Q: The target is a bacterial DUF2703 domain-containing protein.

Target sequence: MIGEKGMNNVSHNTKSESNKSLSQIVVDLLYLDLSVCTRCKGTESSLEDSLNEVLALLNNTGKAVQLNKIHIESEEDAIKHRFISSPTIRVNGKDIQMEVKENHCSTCSSLTEGASVDCRIWLYKGREWSVPPKEMIINAILGEIYHPQEKLEAREYIMPDNLMEYFQKKDKLCANVSESHNHCCESSCCE

Starting minibinder: SAYEILQNIVDILNRYVEEYKDDEEDHEELINYIKLAAKDVKKIIKDKKYVENKNFLVAFMEQVVKTFKDLGAEEILAELEEQLEKIKSLQ

Predicted structure:
């Protein structure tokens, strides 16, 4: 079960000192919400299914896969993780889709009434998808194994306006409700 | 059949490993990827869930082909692209 070991079982990272090793694949899922956002939930499910399909192949070759699920709860989190669009899948720190395309995401937007939250559109083989197909994810994971890596150039991070508005409205919602039902809009607000 | 195509891929990969064995130092990166791909295809052949999963086979072989394209290995690329097209034509 890959998903349960998430952030705490990164011990399989300790052998990264070998230059010859293709033994470690780190997969990050970055998201705004997994409780009510159907596109984010669907993406999580597709990612987990993809990992299950590829793990049997990878385990026999001595490769380890680590899945991290990173909840972006604040502007600080978004800056820290250079987060642009929900959801994001990274394999060894590289977005599986470098170009960001989005459209309105009504289920994510419902969390902060009035925030215009967009969700990522996935582009694969000439089609648009609201949830990435498993083969897109599998292809990206295998690409880290089979494709020689060019250096990833860092780019200046600019938080998208829709995310800035989302967090501003989320912060106001949490500040206005000191208790009651909206006190628990997410774990960062509630505890 | 998918089994026959995958076996052809293994045979292709093994032939290129042998072809480069005397020049291994000059082709270290390419040979490492050929060996990796051969090992993975041999595993795939033995597992019915992969052999019967056309979408997985296409996704896998597309990355293998892309790797050899990026390495400039045009001869092995041409042979593997032929096999990938056969996989895409299954059913």
């Amino acid at each position: 079960m890959i998903g349960e070991k998430g952030m705490n079982n990164v011990s399989h990272n300790t052998k990264s000192e070998s230059n010859k090793s293709l033994s470690q694949i780190v997969v990050d899922l970055l998201y705004l919400d997994l409780s009510v956002c159907t596109r984010c939930k669907g993406t999580e499910s597709s990612l987990e299914d993809s990992l299950n399909e590829v793990l049997a192949l990878l385990n026999n070759t001595g490769k380890a896969v680590q899945l991290n699920k990173i909840h972006i709860e604040s502007e600080e989190d978004a800056i820290k993780h250079r987060f642009i669009s929900s959801p994001t899948i990274r394999v060894n720190g590289k977005d599986i889709q470098m170009e960001v395309k989005e459209n309105h995401c009504s289920t994510c937007s419902s969390l902060t009434e009035g925030a215009s939250v967009d969700c990522r559109i996935w582009l694969y083989k000439g089609r648009e998808w609201s949830v990435p197909p498993k083969e897109m994810i599998i292809n990206a994971i295998l690409g880290e194994i089979y494709h020689p890596q060019e250096k990833l150039e860092a780019r200046e991070y600019i938080m998208p306006d829709n995310l800035m508005e989302y967090f501003q409205k989320k912060d106001k919602l949490c500040a206005n409700v000191s208790e009651s039902h909206n006190h628990c809009c997410e774990s960062s607000c509630c505890e | 059949s998918a089994y026959e195509i995958l076996q052809n891929i293994v045979d292709i990969l093994n032939r290129y490993v042998e072809e480069y064995k005397d020049d291994e130092e000059d082709h270290e990166e390419l040979i490492n990827y050929i060996k990796l791909a051969a090992k993975d295809v041999k595993k795939i052949i033995k597992d019915k869930k992969y052999v019967e999963n056309k979408n997985f086979l296409v996704a896998f072989m597309e990355q293998v082909v892309k790797t050899f394209k990026d390495l400039g290995a045009e001869e092995i690329l041409a042979e593997l692209e032929e096999q990938l097209e056969k996989i895409k034509s299954l059913q």

A: All structures and outcomes here are computed, by predicting each complex and scoring its interface, and none is measured.

Q: The first step is Lys49Arg in binder helix 3, where the lysine grazes target Ala56. How does it compare with the starting design, our reference?

A: It is inferior by the score, so the reference stays. The variant has no reliable predicted placement on the target. Arginine keeps the positive charge, so its broader tip may be the difficulty.

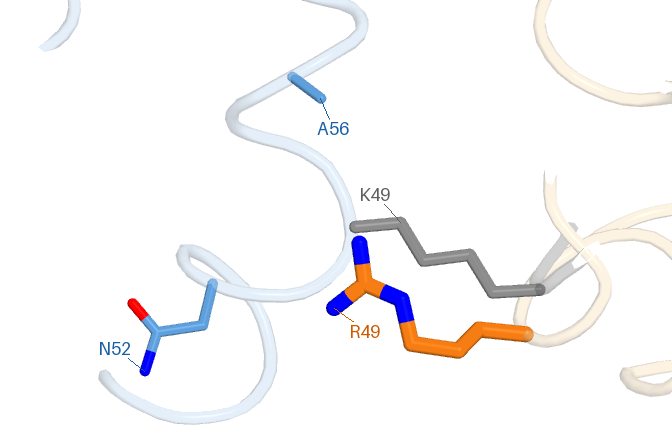
Lys49Arg, with the old side chain in gray, the new one in orange, and target Asn52 and Ala56 in blue. The close-ups each come from a single predicted structure, whose polar contacts are dashed; the text follows the consensus of the predictions, so the two can differ.

Q: Binder Glu29, in helix 2, lightly brushes target Pro148. What does Glu29Trp do?

A: It is predicted to be very damaging and is dropped. No dependable complex emerges, and one guess is that a bulky aromatic ring suits this peripheral position poorly.

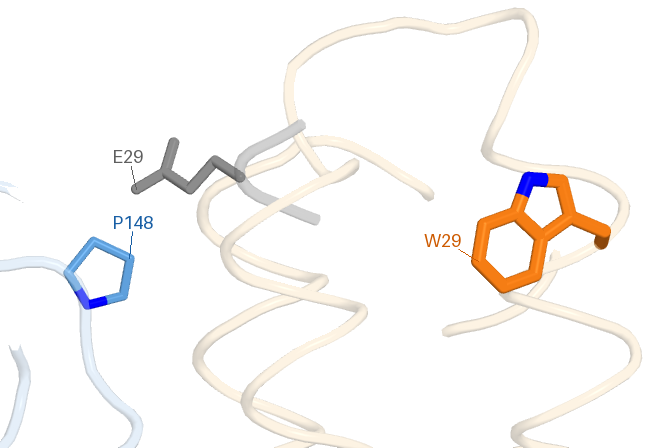
Glu29Trp, shown with target Pro148.

Q: Next come Ala38Leu in helix 2 and Asn55Gly and Gln63Asn in helix 4. Ala38 has no steady target contact, and Asn55 grazes target Glu135. Gln63 hydrogen-bonds to target Asn139 and rests against it, Leu142 and Gly143. What happens?

A: The combination is far superior by the score and becomes the reference. Asn63 hydrogen-bonds to target Asn139, His147 and the Gly143 backbone, and lies against Leu142 and His147. Contacts at binder positions 38 and 55 are unchanged. Binder Phe56 gains packing with target Leu57, while binder Asp70 loses its packing with His147. The shorter amide may fit its polar neighbors better, though the three substitutions cannot be credited separately.

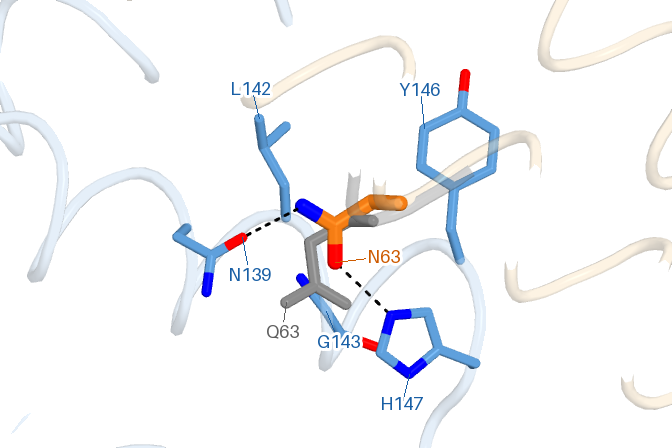
Gln63Asn among target Asn139, Leu142, Gly143, Tyr146 and His147.

Q: What about Asn63Arg, replacing that amide bonded to target Asn139, Gly143 and His147?

A: Binding is predicted to weaken sharply, so Asn63 stays. The binder cannot be placed with confidence. A long, charged side chain probably cannot reproduce the compact amide's hydrogen bonds.

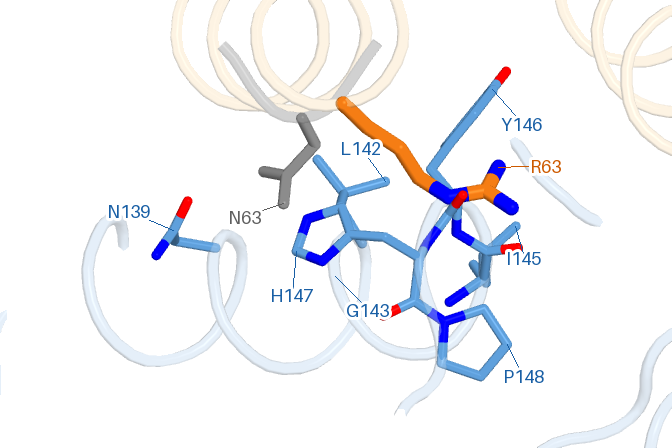
Asn63Arg with target residues including Asn139, Gly143 and His147.

Q: Binder Lys49 still just reaches target Ala56. How does reversing its charge with Lys49Glu fare?

A: This variant is far inferior by the score and is discarded. It has no settled pose. Repulsion from target Glu53 is conceivable, but arginine also does worse here, so charge alone cannot explain the preference for lysine.

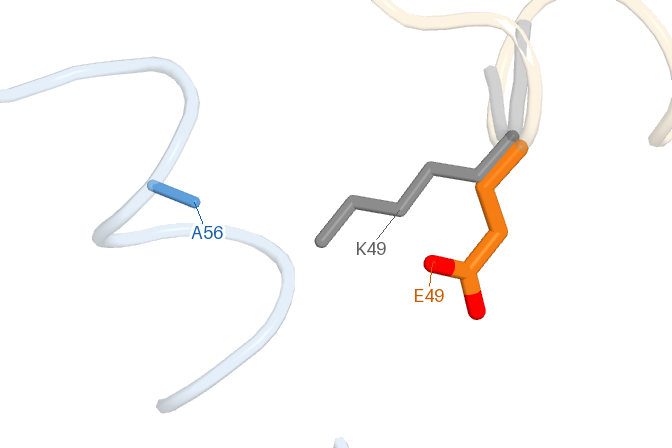
Lys49Glu, shown with target Ala56.

Q: Another step combines Leu36Met in helix 2 with Asn63Val and Val64Lys in helix 4. Leu36 touches target Thr61 and Tyr146, Asn63 holds its hydrogen bonds, and Val64 touches Tyr146. What is the result?

A: Together they are predicted to be highly damaging, and none is kept. The binder adopts a different pose: Met36 meets target Asp171, Val63 meets target Glu75, Ile79, Met159 and Met164, and Lys64 forms a salt bridge with Glu75. Removing the amide and putting a charge beside Tyr146 may disfavor the original site.

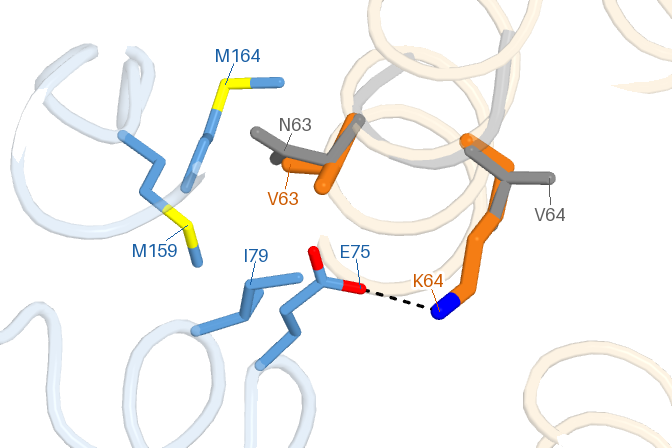
Asn63Val and Val64Lys with target Glu75, Ile79, Met159 and Met164.

Q: In helix 4, binder Phe56 lies against target Leu57 and Ile138. What comes of Phe56Tyr?

A: Predicted binding is much weaker, and phenylalanine remains. There is no trustworthy pose to inspect, but the added hydroxyl may lack a hydrogen-bond partner between these nonpolar side chains.

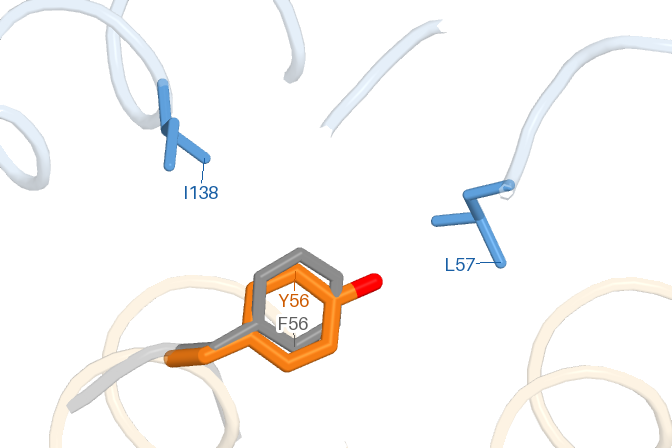
Phe56Tyr with target Leu57 and Ile138.

Q: And Tyr33His, in helix 2, where the binder's ring rests on target Tyr146?

A: It is inferior by the score, leaving the reference unchanged. His33 only skims Tyr146, which suggests that the smaller, more polar ring covers it less well.

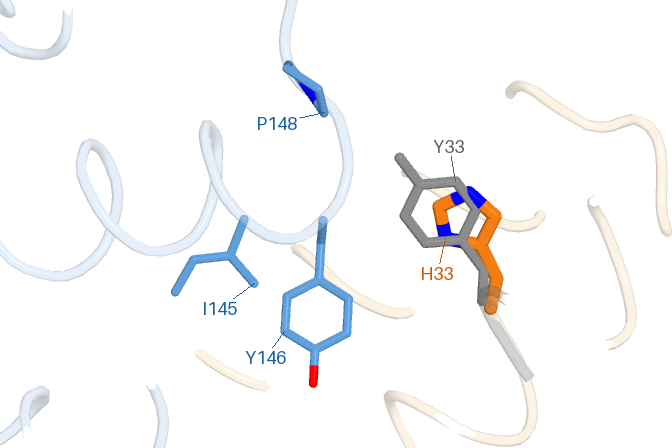
Tyr33His beside target Ile145, Tyr146 and Pro148.

Q: Binder Lys43, also in helix 2, hydrogen-bonds to the backbone of target Ala56 and leans on Asn60. How does Lys43Arg do?

A: The prediction is severe damage, so lysine is retained. No clear binding arrangement is found. The flat guanidinium group may not fit where lysine's small amine reaches the backbone.

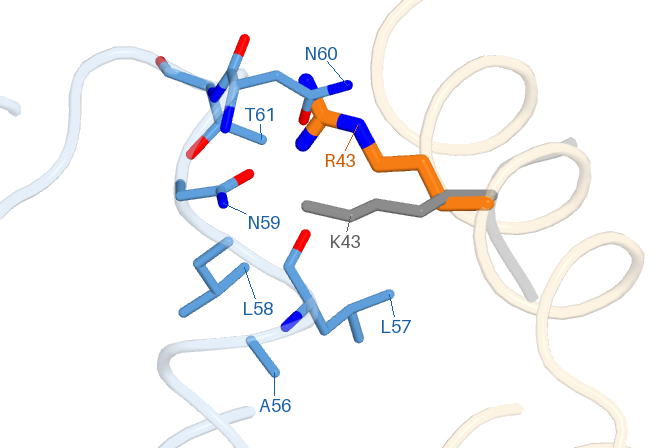
Lys43Arg with the target stretch from Ala56 to Thr61.

Q: One helical turn away, binder Lys39 touches target Asn60. What follows from Lys39Pro?

A: By the score it is far inferior, and it is set aside. Its placement is uncertain. Proline lacks the backbone hydrogen that a helix uses for bonding, so it probably distorts helix 2.

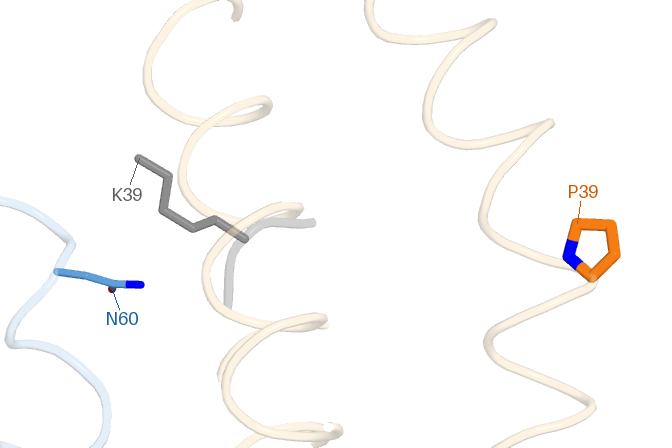
Lys39Pro, shown with target Asn60.

Q: Now take Ala37Pro in helix 2 with Asn63Phe and Thr67Leu in helix 4. Ala37 grazes target Tyr146, Asn63 bonds to target Asn139, Gly143 and His147, and Thr67 touches Tyr146 and bonds to its backbone. How do they fare?

A: The set is predicted to weaken binding greatly and is not adopted. Pro37 contacts target Tyr146, Phe63 covers Leu142, Gly143, Tyr146 and His147, and Leu67 meets His147. Binder Asp40 gains a salt bridge to target Lys63, but the hydrogen bonds from positions 63 and 67 vanish, as does one from binder Tyr50 to target Glu53. Those losses, or proline's strain on the helix, may outweigh the new contacts.

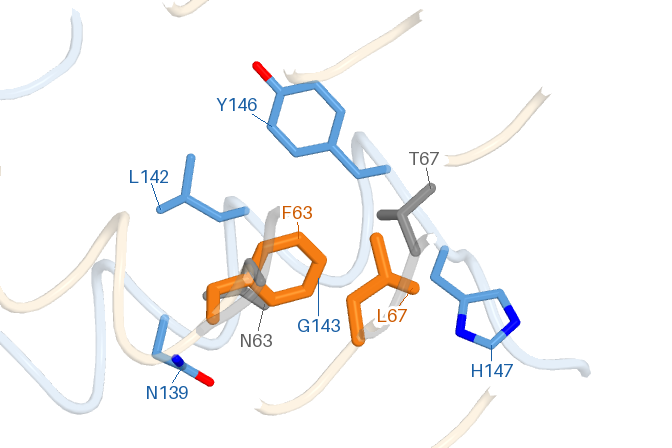
Asn63Phe and Thr67Leu with target Asn139, Leu142, Gly143, Tyr146 and His147.

Q: Binder Ala59, in helix 4, scarcely reaches target Asn139 and Leu142. What does Ala59Met do?

A: It is predicted to be advantageous and joins the reference. Met59 lies against target Glu135, Ile138, Asn139 and Leu142, so its flexible chain probably fills space that alanine leaves open. Binder Lys39 gains a hydrogen bond to the backbone of target Asn60, although binder Ile44 and Phe56 loosen from target Leu57, and Phe56 from Ile138 too.

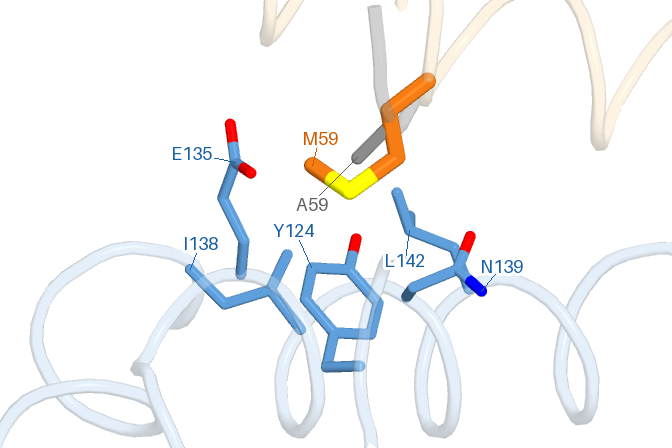
Ala59Met with target Tyr124, Glu135, Ile138, Asn139 and Leu142.

Q: In helix 1, binder Asn14 makes no lasting contact with the target. What about Asn14Lys?

A: The variant is far inferior by the score, so Asn14 stays. Lys14 has no steady contact either, yet the pose shifts. Binder Lys39 and Asn63 lose hydrogen bonds to target Asn60 and His147, respectively, and Met59 leaves target Leu142, while binder Asp40 and Ile44 gain packing. The contacts do not explain why this position matters.

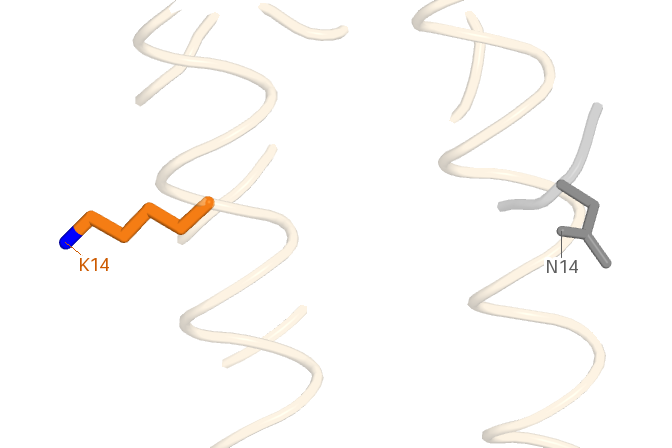
Asn14Lys, with no target residue near enough to draw.

Q: Phe56Leu, Met59Tyr and Lys66Arg all fall in helix 4. Phe56 now brushes target Leu57 and Ile138, Met59 occupies the patch around Ile138, and Lys66 touches target His147. What is their joint effect?

A: They are predicted to be very damaging, and the reference holds. Without a reliable pose, the cause is unclear. Rigid tyrosine may fit less well than methionine, but either other substitution could be responsible.

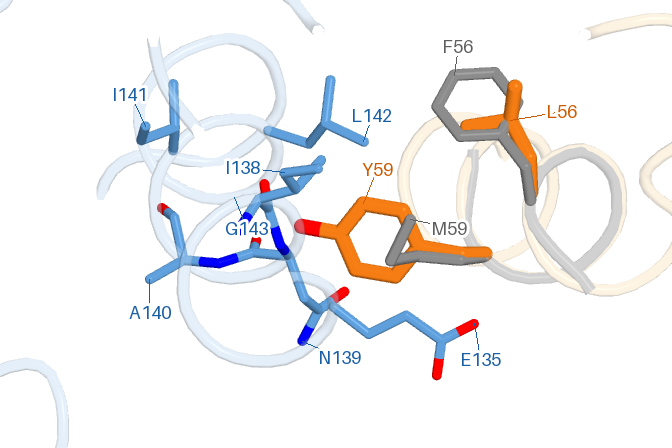
Met59Tyr and Phe56Leu with target residues including Glu135, Ile138, Asn139 and Leu142.

Q: Suppose Asp40Glu, in helix 2, accompanies Phe56Asp and Met59Val. Asp40 touches target Leu57 and hydrogen-bonds to Tyr146, while Phe56 and Met59 sit as just described. What then?

A: Binding is expected to weaken greatly, so all three are dropped. The complex is too uncertain to assign contacts. A charge at position 56 would face nonpolar residues, and valine has less reach than methionine, so both might contribute.

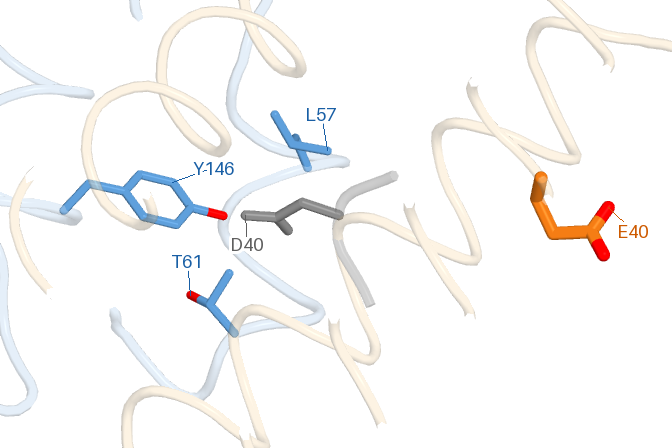
Asp40Glu with target Leu57, Thr61 and Tyr146.

Q: What if Asp40Glu comes with Phe60Leu and Lys66Asp in helix 4 instead? Asp40 bonds to target Tyr146, Phe60 contacts target Leu57, Leu142 and Tyr146, and Lys66 rests on target His147.

A: This too is far inferior by the score and is not carried forward. Again no firm pose appears. Lengthening the acid might upset its hydrogen bond, but Asp40Glu never occurs alone, and the lost ring or reversed charge could matter as much.

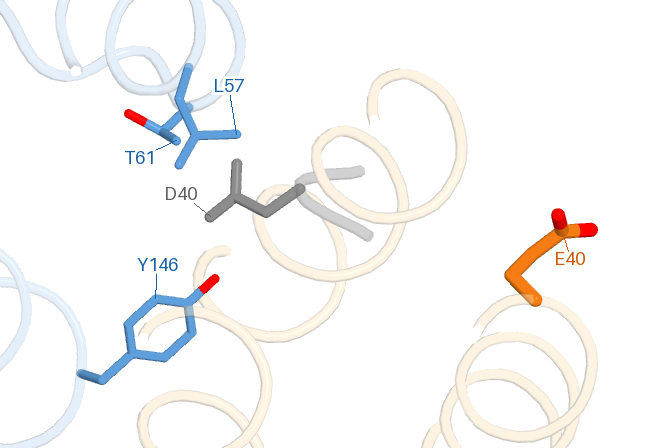
Asp40Glu from this combination, with target Leu57, Thr61 and Tyr146.

Q: Binder Ala37, in helix 2, makes only glancing contact with target Tyr146. How does Ala37Leu compare?

A: It is predicted to strengthen binding and becomes the reference. Leu37 presses against Tyr146, and the pose shifts. Binder Tyr33 gains a hydrogen bond to that residue's backbone, and binder Asp40 gains packing with target Thr61 and Tyr146. Binder Leu36 gives up those same two contacts, and Lys39 loses its bond to target Asn60. Leucine probably helps by reaching the ring while supporting the helix, which proline would not do.

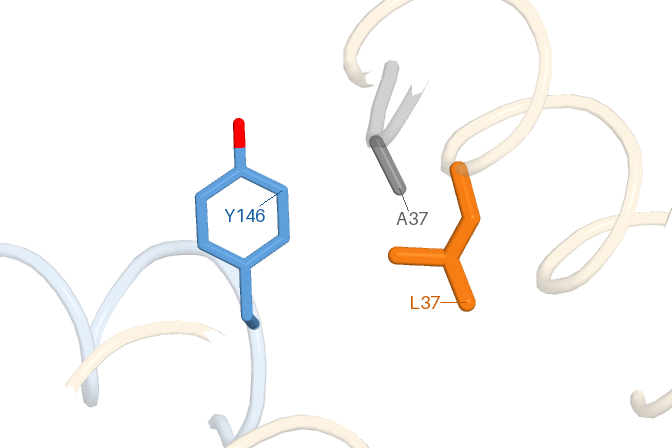
Ala37Leu beside target Tyr146.

Q: Which design is best overall?

A: The present reference, which carries Ala37Leu, Ala38Leu, Asn55Gly, Ala59Met and Gln63Asn. It is far superior to the start by the score, and its interface is predicted with confidence.

Final sequence: SAYEILQNIVDILNRYVEEYKDDEEDHEELINYIKLLLKDVKKIIKDKKYVENKGFLVMFMENVVKTFKDLGAEEILAELEEQLEKIKSLQ

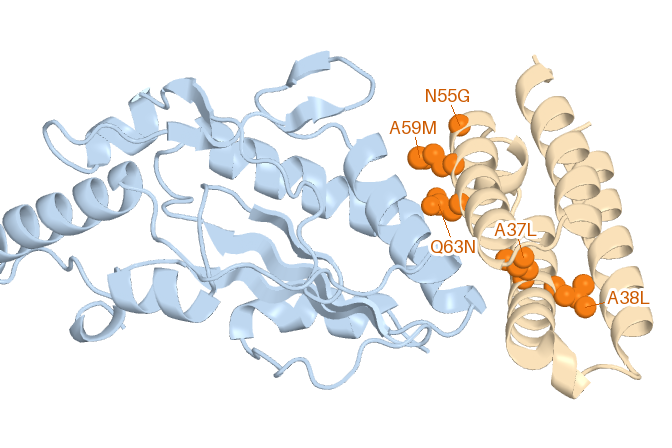
The whole final complex, with the target in pale blue, the binder in pale orange and side chains that differ from the start as orange spheres.

Q: What does this target want from a binder?

A: The predictions favor surrounding target Tyr146 with aromatic and aliphatic side chains, here binder Tyr33, Leu37 and Phe60. Binder Asp40 and Thr67 add hydrogen bonds to it, and Asp40 also pairs with target Lys63. Target Leu57 is covered by binder Ile44, Tyr50 and Phe56, while a long, flexible methionine at binder position 59 suits the patch around target Ile138.

Among polar groups, they favor keeping a compact amide at binder position 63 to bond with target Asn139, although its benefit appears only alongside other substitutions. They also favor lysine at binder positions 43 and 49, both of which end up bonding to the target's backbone.

They disfavor proline in helix 2, arginine at 43, 49 or 63, glutamate at 49, histidine at 33 and tyrosine at 56. Tryptophan at 29 and lysine at 14 also fare badly, so a position with little or no target contact is not necessarily free to change.